# A minibinder against a Mutator family transposase

The target was a Mutator family transposase from the PVC group.

Target sequence: MRREEYQMGKRQAPGSKAATGRRGLTEGNAEISVTRSAKPAHPVVRQIAENLAKIDAIRTVKVTRGFLEASSETSGARKRPVAKPGHPTAVGVSLILAEDRKEIQFYEMTSAVKGYGSRMVEAVLNGLPKDWKIFVLMDWSDGFWKVMKRRHRRIVLMS

Starting binder: MSIIDIIIRAKRFIEAKFAQVFELVVEFAEEVEELREKGAEPSREEVREFAAELREKLRDLREDIRRRLKQRLRLLRKELRKER

This is the structural model for those sequences.
Amino acid sequence: MRREEYQMGKRQAPGSKAATGRRGLTEGNAEISVTRSAKPAHPVVRQIAENLAKIDAIRTVKVTRGFLEASSETSGARKRPVAKPGHPTAVGVSLILAEDRKEIQFYEMTSAVKGYGSRMVEAVLNGLPKDWKIFVLMDWSDGFWKVMKRRHRRIVLMS
Amino acid sequence: MSIIDIIIRAKRFIEAKFAQVFELVVEFAEEVEELREKGAEPSREEVREFAAELREKLRDLREDIRRRLKQRLRLLRKELRKER
């Protein structure tokens, strides 16, 4: 059960949080990778990836051609971040990127831990310039995206 | 929502699904390239794993496109009736 620490929230061993130098180690353990086909990553994409990596539940952030993905868990041999809605343990988000049009889309999101969905949305928005557009194409949530739209009016709900 | 908006968003959905498949192929190609720089080749097991992942992604692509485009076609048909 390699995910017990994430599923029980963001807590590590209490002693690791008390050590002043240990906070940098925790943040440095979040892995950000960019595939060859996605290099060089757009500056906006890099900023959003960095913002997502600062969320304590997030262990992996991956930039591929057309996607930015972040999660507490990965799947498969290629360690794809898990973001499929309804996943029982993961905290993750998948974004579709259209940098040439200054647009991104929330494609998938899961949060088995309360409060992290909001945090991931805020991390994305904090890295997004005002002249970029962001939308949700398929709202299959039970009201989550309606709440997010109410809090963040720049989000466009397509459904 | 305008008819143009519905079409543009359908295009982006399709592009996104194909991009997922494309990135899977690119990642494997990069792994093969790294192995060949070392004078090696991917094992039969590695190739089989890739093929299984690709097959799974193509199945997901087909199912997602069928279901989600039906929803968008309903919206498009509804908007076309309003223009009459």

Every structure and every effect on binding reported here came from computation, not experiment.

## Variant 1

With binder Val26 swapped to Ser, Phe28 to Asp and Glu49 to Val, recognition of the target was predicted to deteriorate. Phe28 had rested against target Arg78, while Val26 and Glu49 had only grazed target Ser37 and Ala77. The variant could not be placed reliably, so no single swap could be blamed.

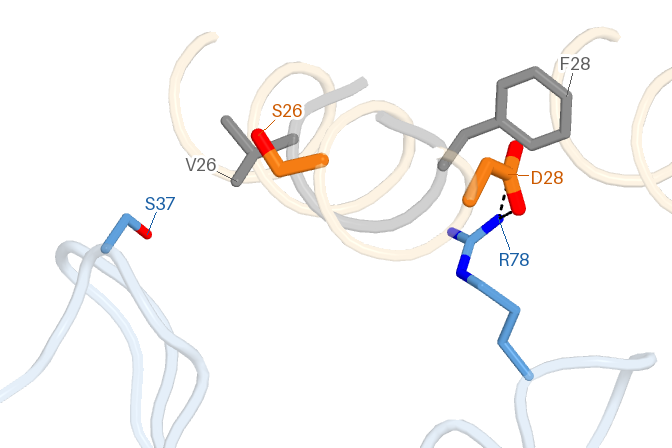
Binder Phe28 to Asp and Val26 to Ser near target Ser37 and Arg78, with old side chains gray, new ones orange and target residues blue. Only one of the repeated predictions is pictured each time, with dashes for its possible hydrogen bonds; the description keeps to bonds found in a majority of the models.

## Variant 2

Carrying Glu53 to Arg alone, the binder formed a weaker predicted interaction than the starting design. Glu53, on the second helix, had made a salt bridge with target Arg78, and without it no convincing pose emerged. The charge reversal probably turned attraction into repulsion at a loop that also holds target Arg80.

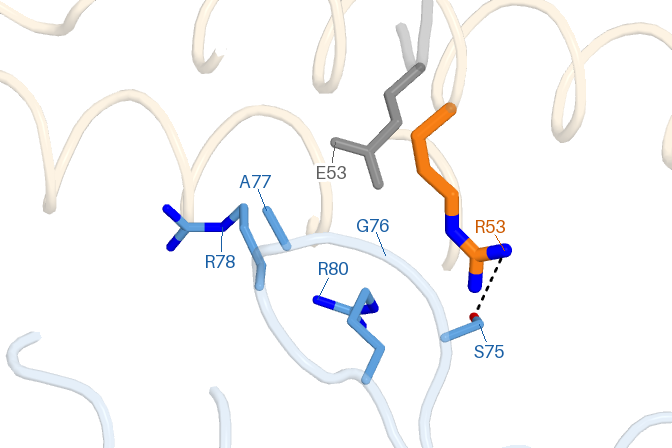
Binder Glu53 to Arg beside target Ser75, Gly76, Ala77, Arg78 and Arg80.

## Variant 3

Swapping Glu23 to Asp, Glu30 to Asp and Arg72 to Ala seemed to do little to predicted binding. In a shifted pose, Asp23 kept the hydrogen bond to target Ser37 but left Thr64. Asp30 traded packing on target Arg36 and a bond to the Ser37 backbone for a salt bridge with Arg36. Ala72 gave up only glancing contacts. The shorter acids apparently sufficed, but the starting design remained the current lead.

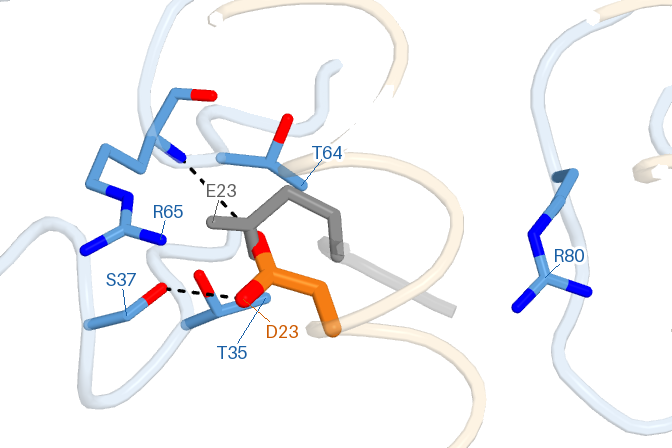
Binder Glu23 to Asp among target Thr35, Ser37, Thr64, Arg65 and Arg80.

## Variant 4

Once Gln20 was swapped to Gly, Phe28 to Leu and Glu31 to Arg, the modelled interaction was roughly preserved. Gly20 barely reached target Phe67, on which Gln20 had packed. Positions 28 and 31 both let go of target Arg78, the latter losing a salt bridge. The contacts did not explain this tolerance, and the swaps were not retained.

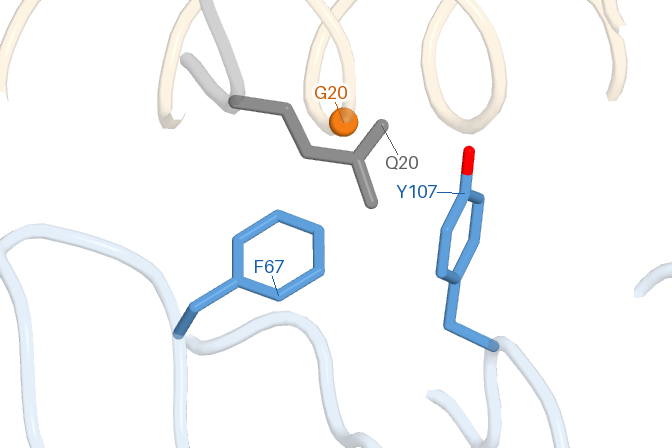
Binder Gln20 to Gly near target Phe67 and Tyr107.

## Variant 5

The interaction made by the Ala19 to Asn variant kept about the predicted strength of the current lead. Alanine had only brushed target Phe67, whereas the asparagine amide hydrogen-bonded to target Arg65. Such a bond may gain little when it replaces bonds to water. The swap was not carried forward.

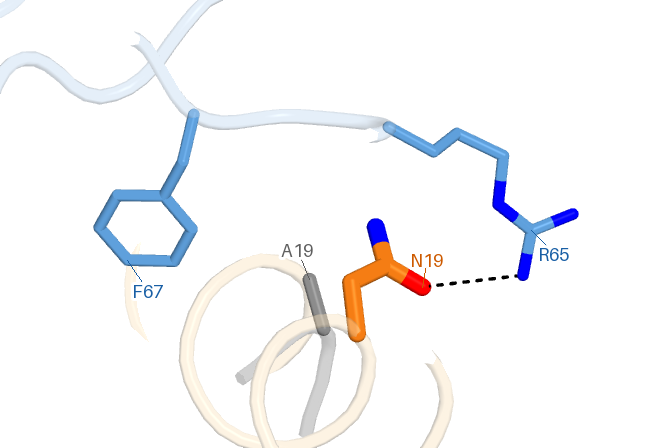
Binder Ala19 to Asn near target Arg65 and Phe67.

## Variant 6

When Lys17 was swapped to Ile, Phe50 to Glu and Glu53 to Lys, predicted recognition declined. Lys17 had packed on and hydrogen-bonded to target Tyr107, and Phe50 had skimmed target Arg78. No dependable pose remained. A positive charge at position 53 again fell where an acid had paired with Arg78, a plausible cause, though not isolated here.

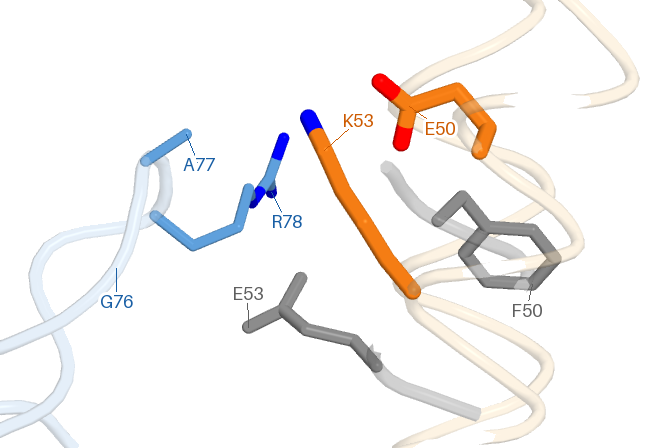
Binder Glu53 to Lys and Phe50 to Glu beside target Gly76, Ala77 and Arg78.

## Variant 7

Carrying Arg9 to Leu, Glu27 to Leu and Glu31 to Trp, the binder was predicted to hold the target less well than the current lead. Arg9 had lain against target Leu137 and Met158. Glu27 had formed salt bridges with target Lys62 and Arg80, and Glu31 with Arg78. The variant's placement was uncertain, perhaps because hydrophobic side chains could not satisfy this basic patch.

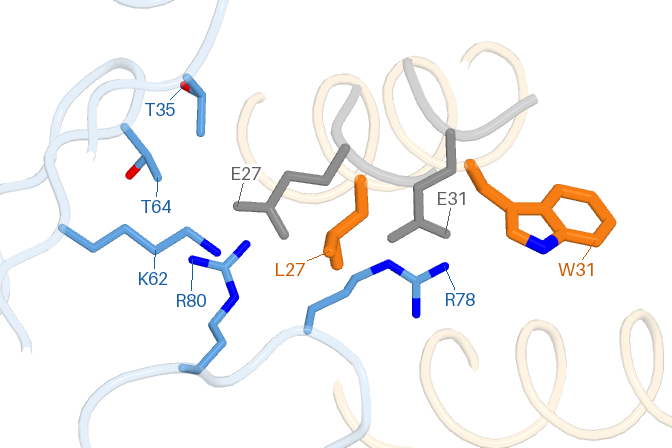
Binder Glu27 to Leu and Glu31 to Trp, overlaid on the earlier pose, with target Thr35, Lys62, Thr64, Arg78 and Arg80.

## Variant 8

The Met1 to Gln swap seemed to leave predicted binding much as it was. Methionine had packed against target Met158, while glutamine found no lasting partner. That contact, at a presumably flexible chain end, appeared to count for little. The current lead stood.

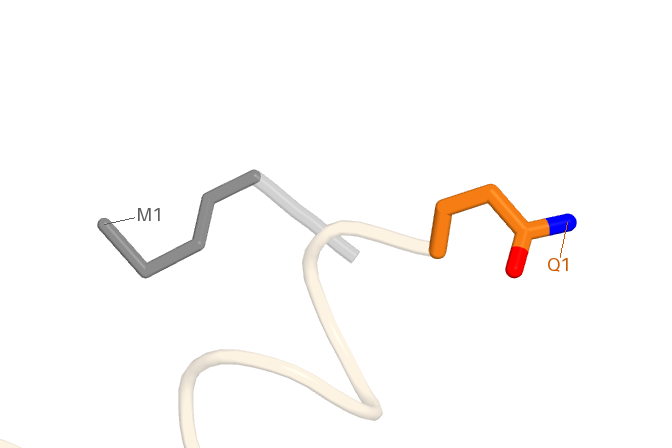
Binder Met1 to Gln, with the old binder overlaid on the new pose and no target residue close enough to draw.

## Variant 9

Once Ala16 became Phe, Glu30 became Thr and Arg72 became Phe, the computed interaction stayed about level. Phe16 added target Gly66 to the existing contact with Ile96, and Phe72 settled on target Leu137. Thr30, however, lost the bond to the target's Ser37 backbone and scarcely met Arg36. Gains and losses may have cancelled, and none of the swaps was kept.

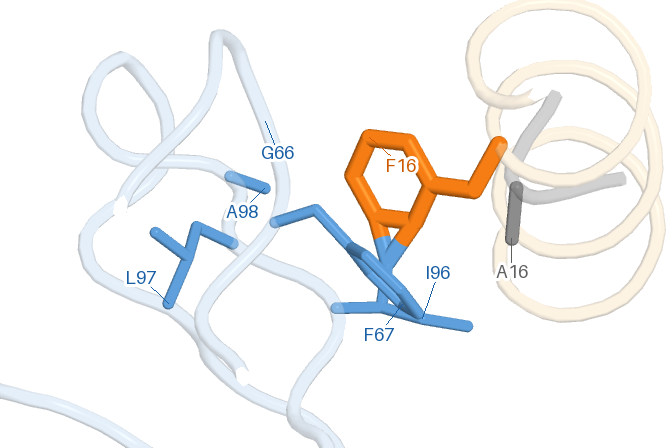
Binder Ala16 to Phe among target Gly66, Phe67, Ile96, Leu97 and Ala98.

## Variant 10

The variant combining Met1 to Gln, Phe13 to Ile and Glu23 to Asp gained predicted strength and became the current lead. Phe13 had hardly reached target Leu137, but in a shifted pose Ile13 packed on target Ile96 and Tyr107, a good match for a branched hydrophobic side chain. Asp23 kept its bond to target Ser37 and added a salt bridge with Arg65, while Gln1 lay on target Met158.

Binder Arg9 also gained a salt bridge with target Glu103 and a backbone hydrogen bond with Gln105, although Glu27 parted from target Lys62. Gln1 and Asp23 had appeared earlier without benefit, which pointed toward Ile13, but that swap was never tested alone.

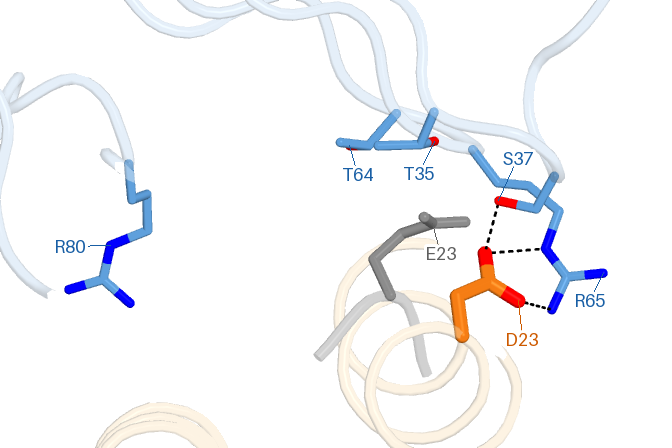
Binder Glu23 to Asp with target Thr35, Ser37, Thr64, Arg65 and Arg80.

## Variant 11

With Arg9 swapped to Lys, Arg12 to Tyr and Lys17 to Phe, recognition was expected to continue essentially unaltered. Lys9 stayed on target Leu137 and Met158 but lost the salt bridge with Glu103. Tyr12 hydrogen-bonded to that glutamate and packed on target Phe135 and Leu137, giving up arginine's salt bridge with Asp100 and its like-charge approach to Arg101. Phe17 left target Phe67. The exchange looked roughly even, and the current lead was unchanged.

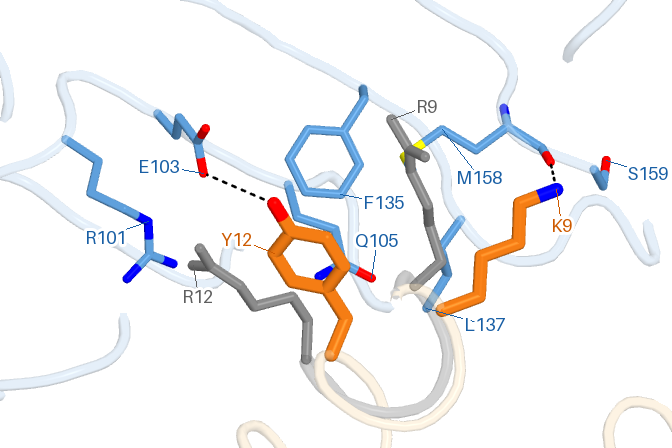
Binder Arg9 to Lys and Arg12 to Tyr, the old binder overlaid on the new pose, with target Arg101, Glu103, Gln105, Phe135, Leu137 and Met158.

## Variant 12

Carrying Ile13 to Val, Phe22 to Gly and Glu56 to Lys, the binder made a weaker modelled interaction than the current lead. The shorter Val13 no longer packed on target Ile96 and Tyr107, and only grazed Leu137. Lys56 forfeited a salt bridge with target Arg80. Gly22 lost a faint contact with target Arg65 and may have loosened the first helix. Any of these could have contributed.

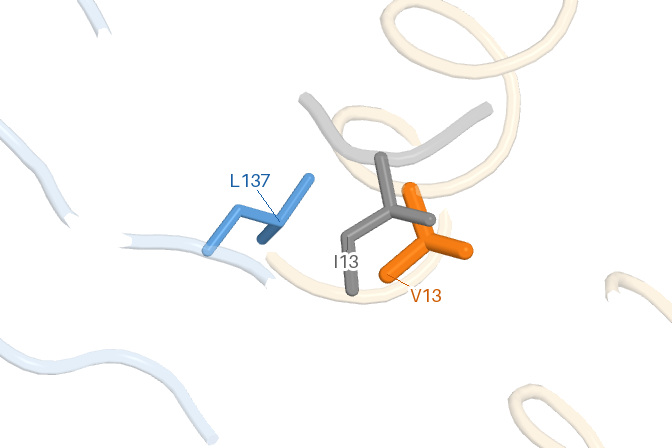
Binder Ile13 to Val near target Leu137, with the old binder overlaid on the new pose.

## Variant 13

Swapping Glu27 to Gln, Glu53 to Ile and Lys78 to Arg seemed to hurt predicted binding severely. No trustworthy pose was found. In the current lead, binder Glu27 only brushed target Thr35 and binder Lys78 had no steady partner, whereas Glu53 both packed on and charge-paired with target Arg78. Losing that acid was the likeliest cause.

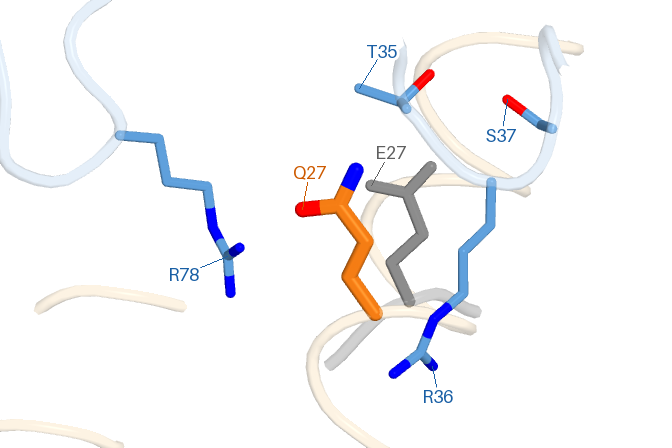
Binder Glu27 to Gln, overlaid on the earlier pose, near target Thr35, Arg36, Ser37 and Arg78.

## Variant 14

Once Lys17 was swapped to Asp, Glu31 to Gly and Glu53 to Ile, the predicted interaction was badly undermined. Lys17 had packed on target Phe67, and both glutamates had formed salt bridges with target Arg78. The variant could not be positioned with confidence. Ile53, shared with the previous variant, again suggested that this loop needed an acidic partner.

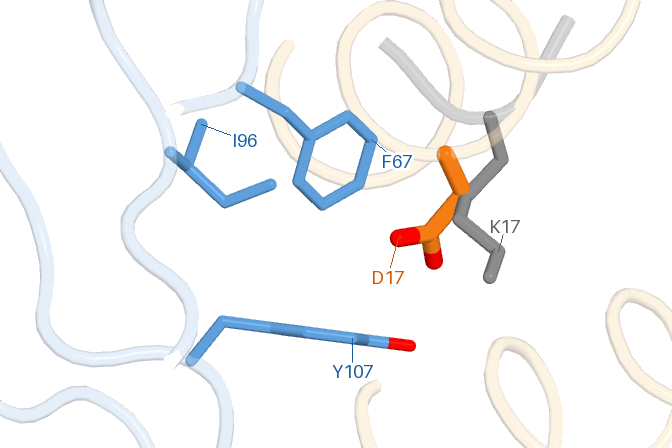
Binder Lys17 to Asp, overlaid on the earlier pose, near target Phe67, Ile96 and Tyr107.

## Variant 15

The variant with Ala19 to Asn, Ala29 to Val and Leu54 to Ile gained computed strength and took over as the current lead. Asn19 added a hydrogen bond to alanine's packing on target Arg65, and binder Lys17 and Asp64 gained contacts with target Tyr107. Positions 29 and 54 had no steady target contact before or after. Since Asn19 alone had been neutral in the starting design, the gain may have depended on the shifted pose or on packing within the binder.

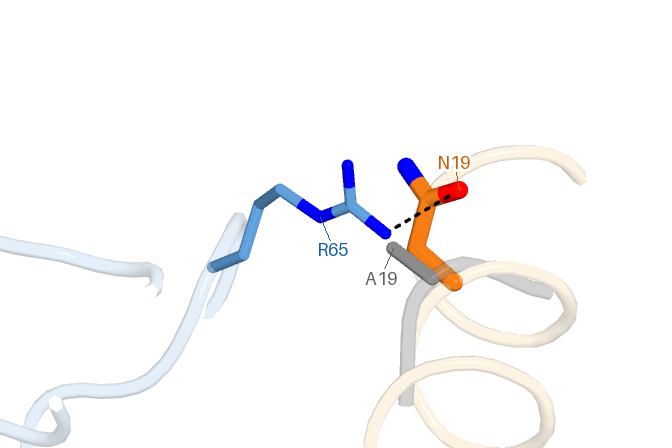
Binder Ala19 to Asn beside target Arg65.

## Variant 16

With Lys57 swapped to Leu, recognition was predicted to improve, making this variant the current lead. Lysine had held its positive charge close to target Arg80, whereas leucine packed against that residue. The swap probably relieved repulsion while supplying a nonpolar surface for the arginine to lie on. Elsewhere, binder Asp23 gained a hydrogen bond to target Thr35, Asn19 moved its bond to the target's Arg65 backbone, and Lys17 lost its bond to target Tyr107.

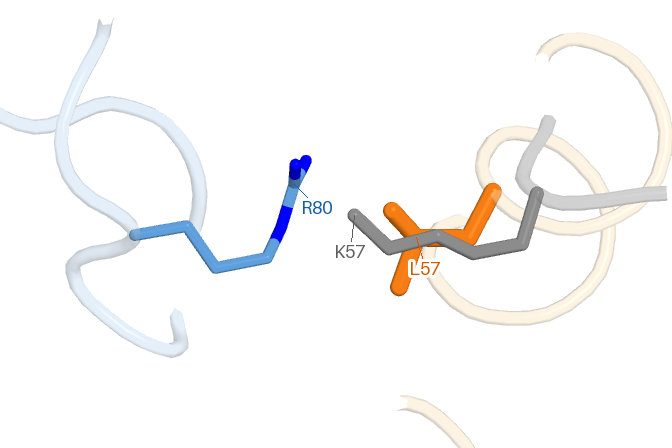
Binder Lys57 to Leu beside target Arg80.

## Variant 17

Carrying Glu31 to Gln, Arg67 to Ile and Leu75 to Lys, the binder formed a far weaker predicted interaction than the current lead. Gln31 could not keep the salt bridge with target Arg78, and Ile67 lost arginine's packing on the ring of target Trp140. Lys75 merely brushed target Ser159. Position 31 had tolerated arginine in variant 4, so its lost charge might not explain the whole decline.

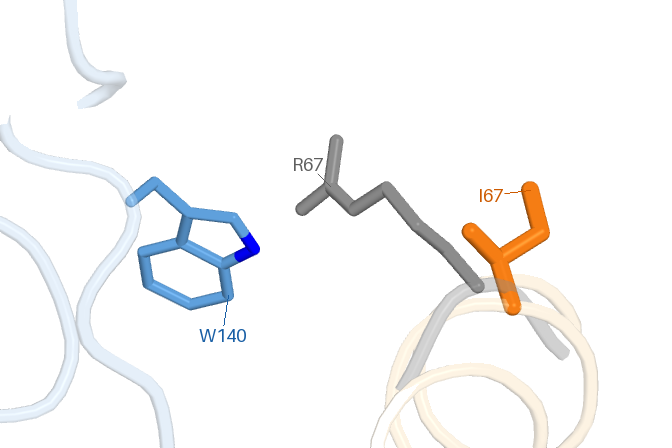
Binder Arg67 to Ile near target Trp140.

## What the target wants from a binder

The best design was variant 16, with a confidently modelled interface and far better predicted binding than the start. It carried Met1 to Gln, Phe13 to Ile, Ala19 to Asn, Glu23 to Asp, Ala29 to Val, Leu54 to Ile and Lys57 to Leu.

Final binder: QSIIDIIIRAKRIIEAKFNQVFDLVVEFVEEVEELREKGAEPSREEVREFAAEIRELLRDLREDIRRRLKQRLRLLRKELRKER

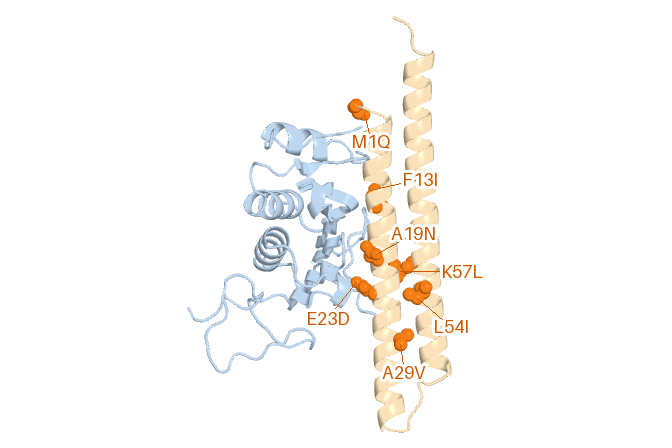
The final complex, with the target pale blue, the binder pale orange and side chains that differ from the start as orange spheres.

The predictions favored an acidic face against the target's Lys62, Arg78 and Arg80. Binder Glu53 had the strongest support, since every variant lacking it lost a reliable pose. Glu27 and Glu31 added salt bridges, although Glu31 was not always needed. At position 57, nonpolar leucine was preferred to lysine.

Along the binder's first helix, the favored design set Ile13 against target Ile96 and Tyr107, and short polar side chains, Asn19 and Asp23, toward target Arg65, Thr35 and Ser37. Long side chains completed the interface: binder Arg9 spanned target Glu103, Phe135 and Leu137, while Arg67 and Arg68 lay on target Trp140. These preferences were less certain, because they rested on combined swaps or modelled contacts alone.

Above all, the predictions argued against removing the acid at binder position 53, and against positive charge at positions 53 and 57, which faced the target's Arg78 and Arg80.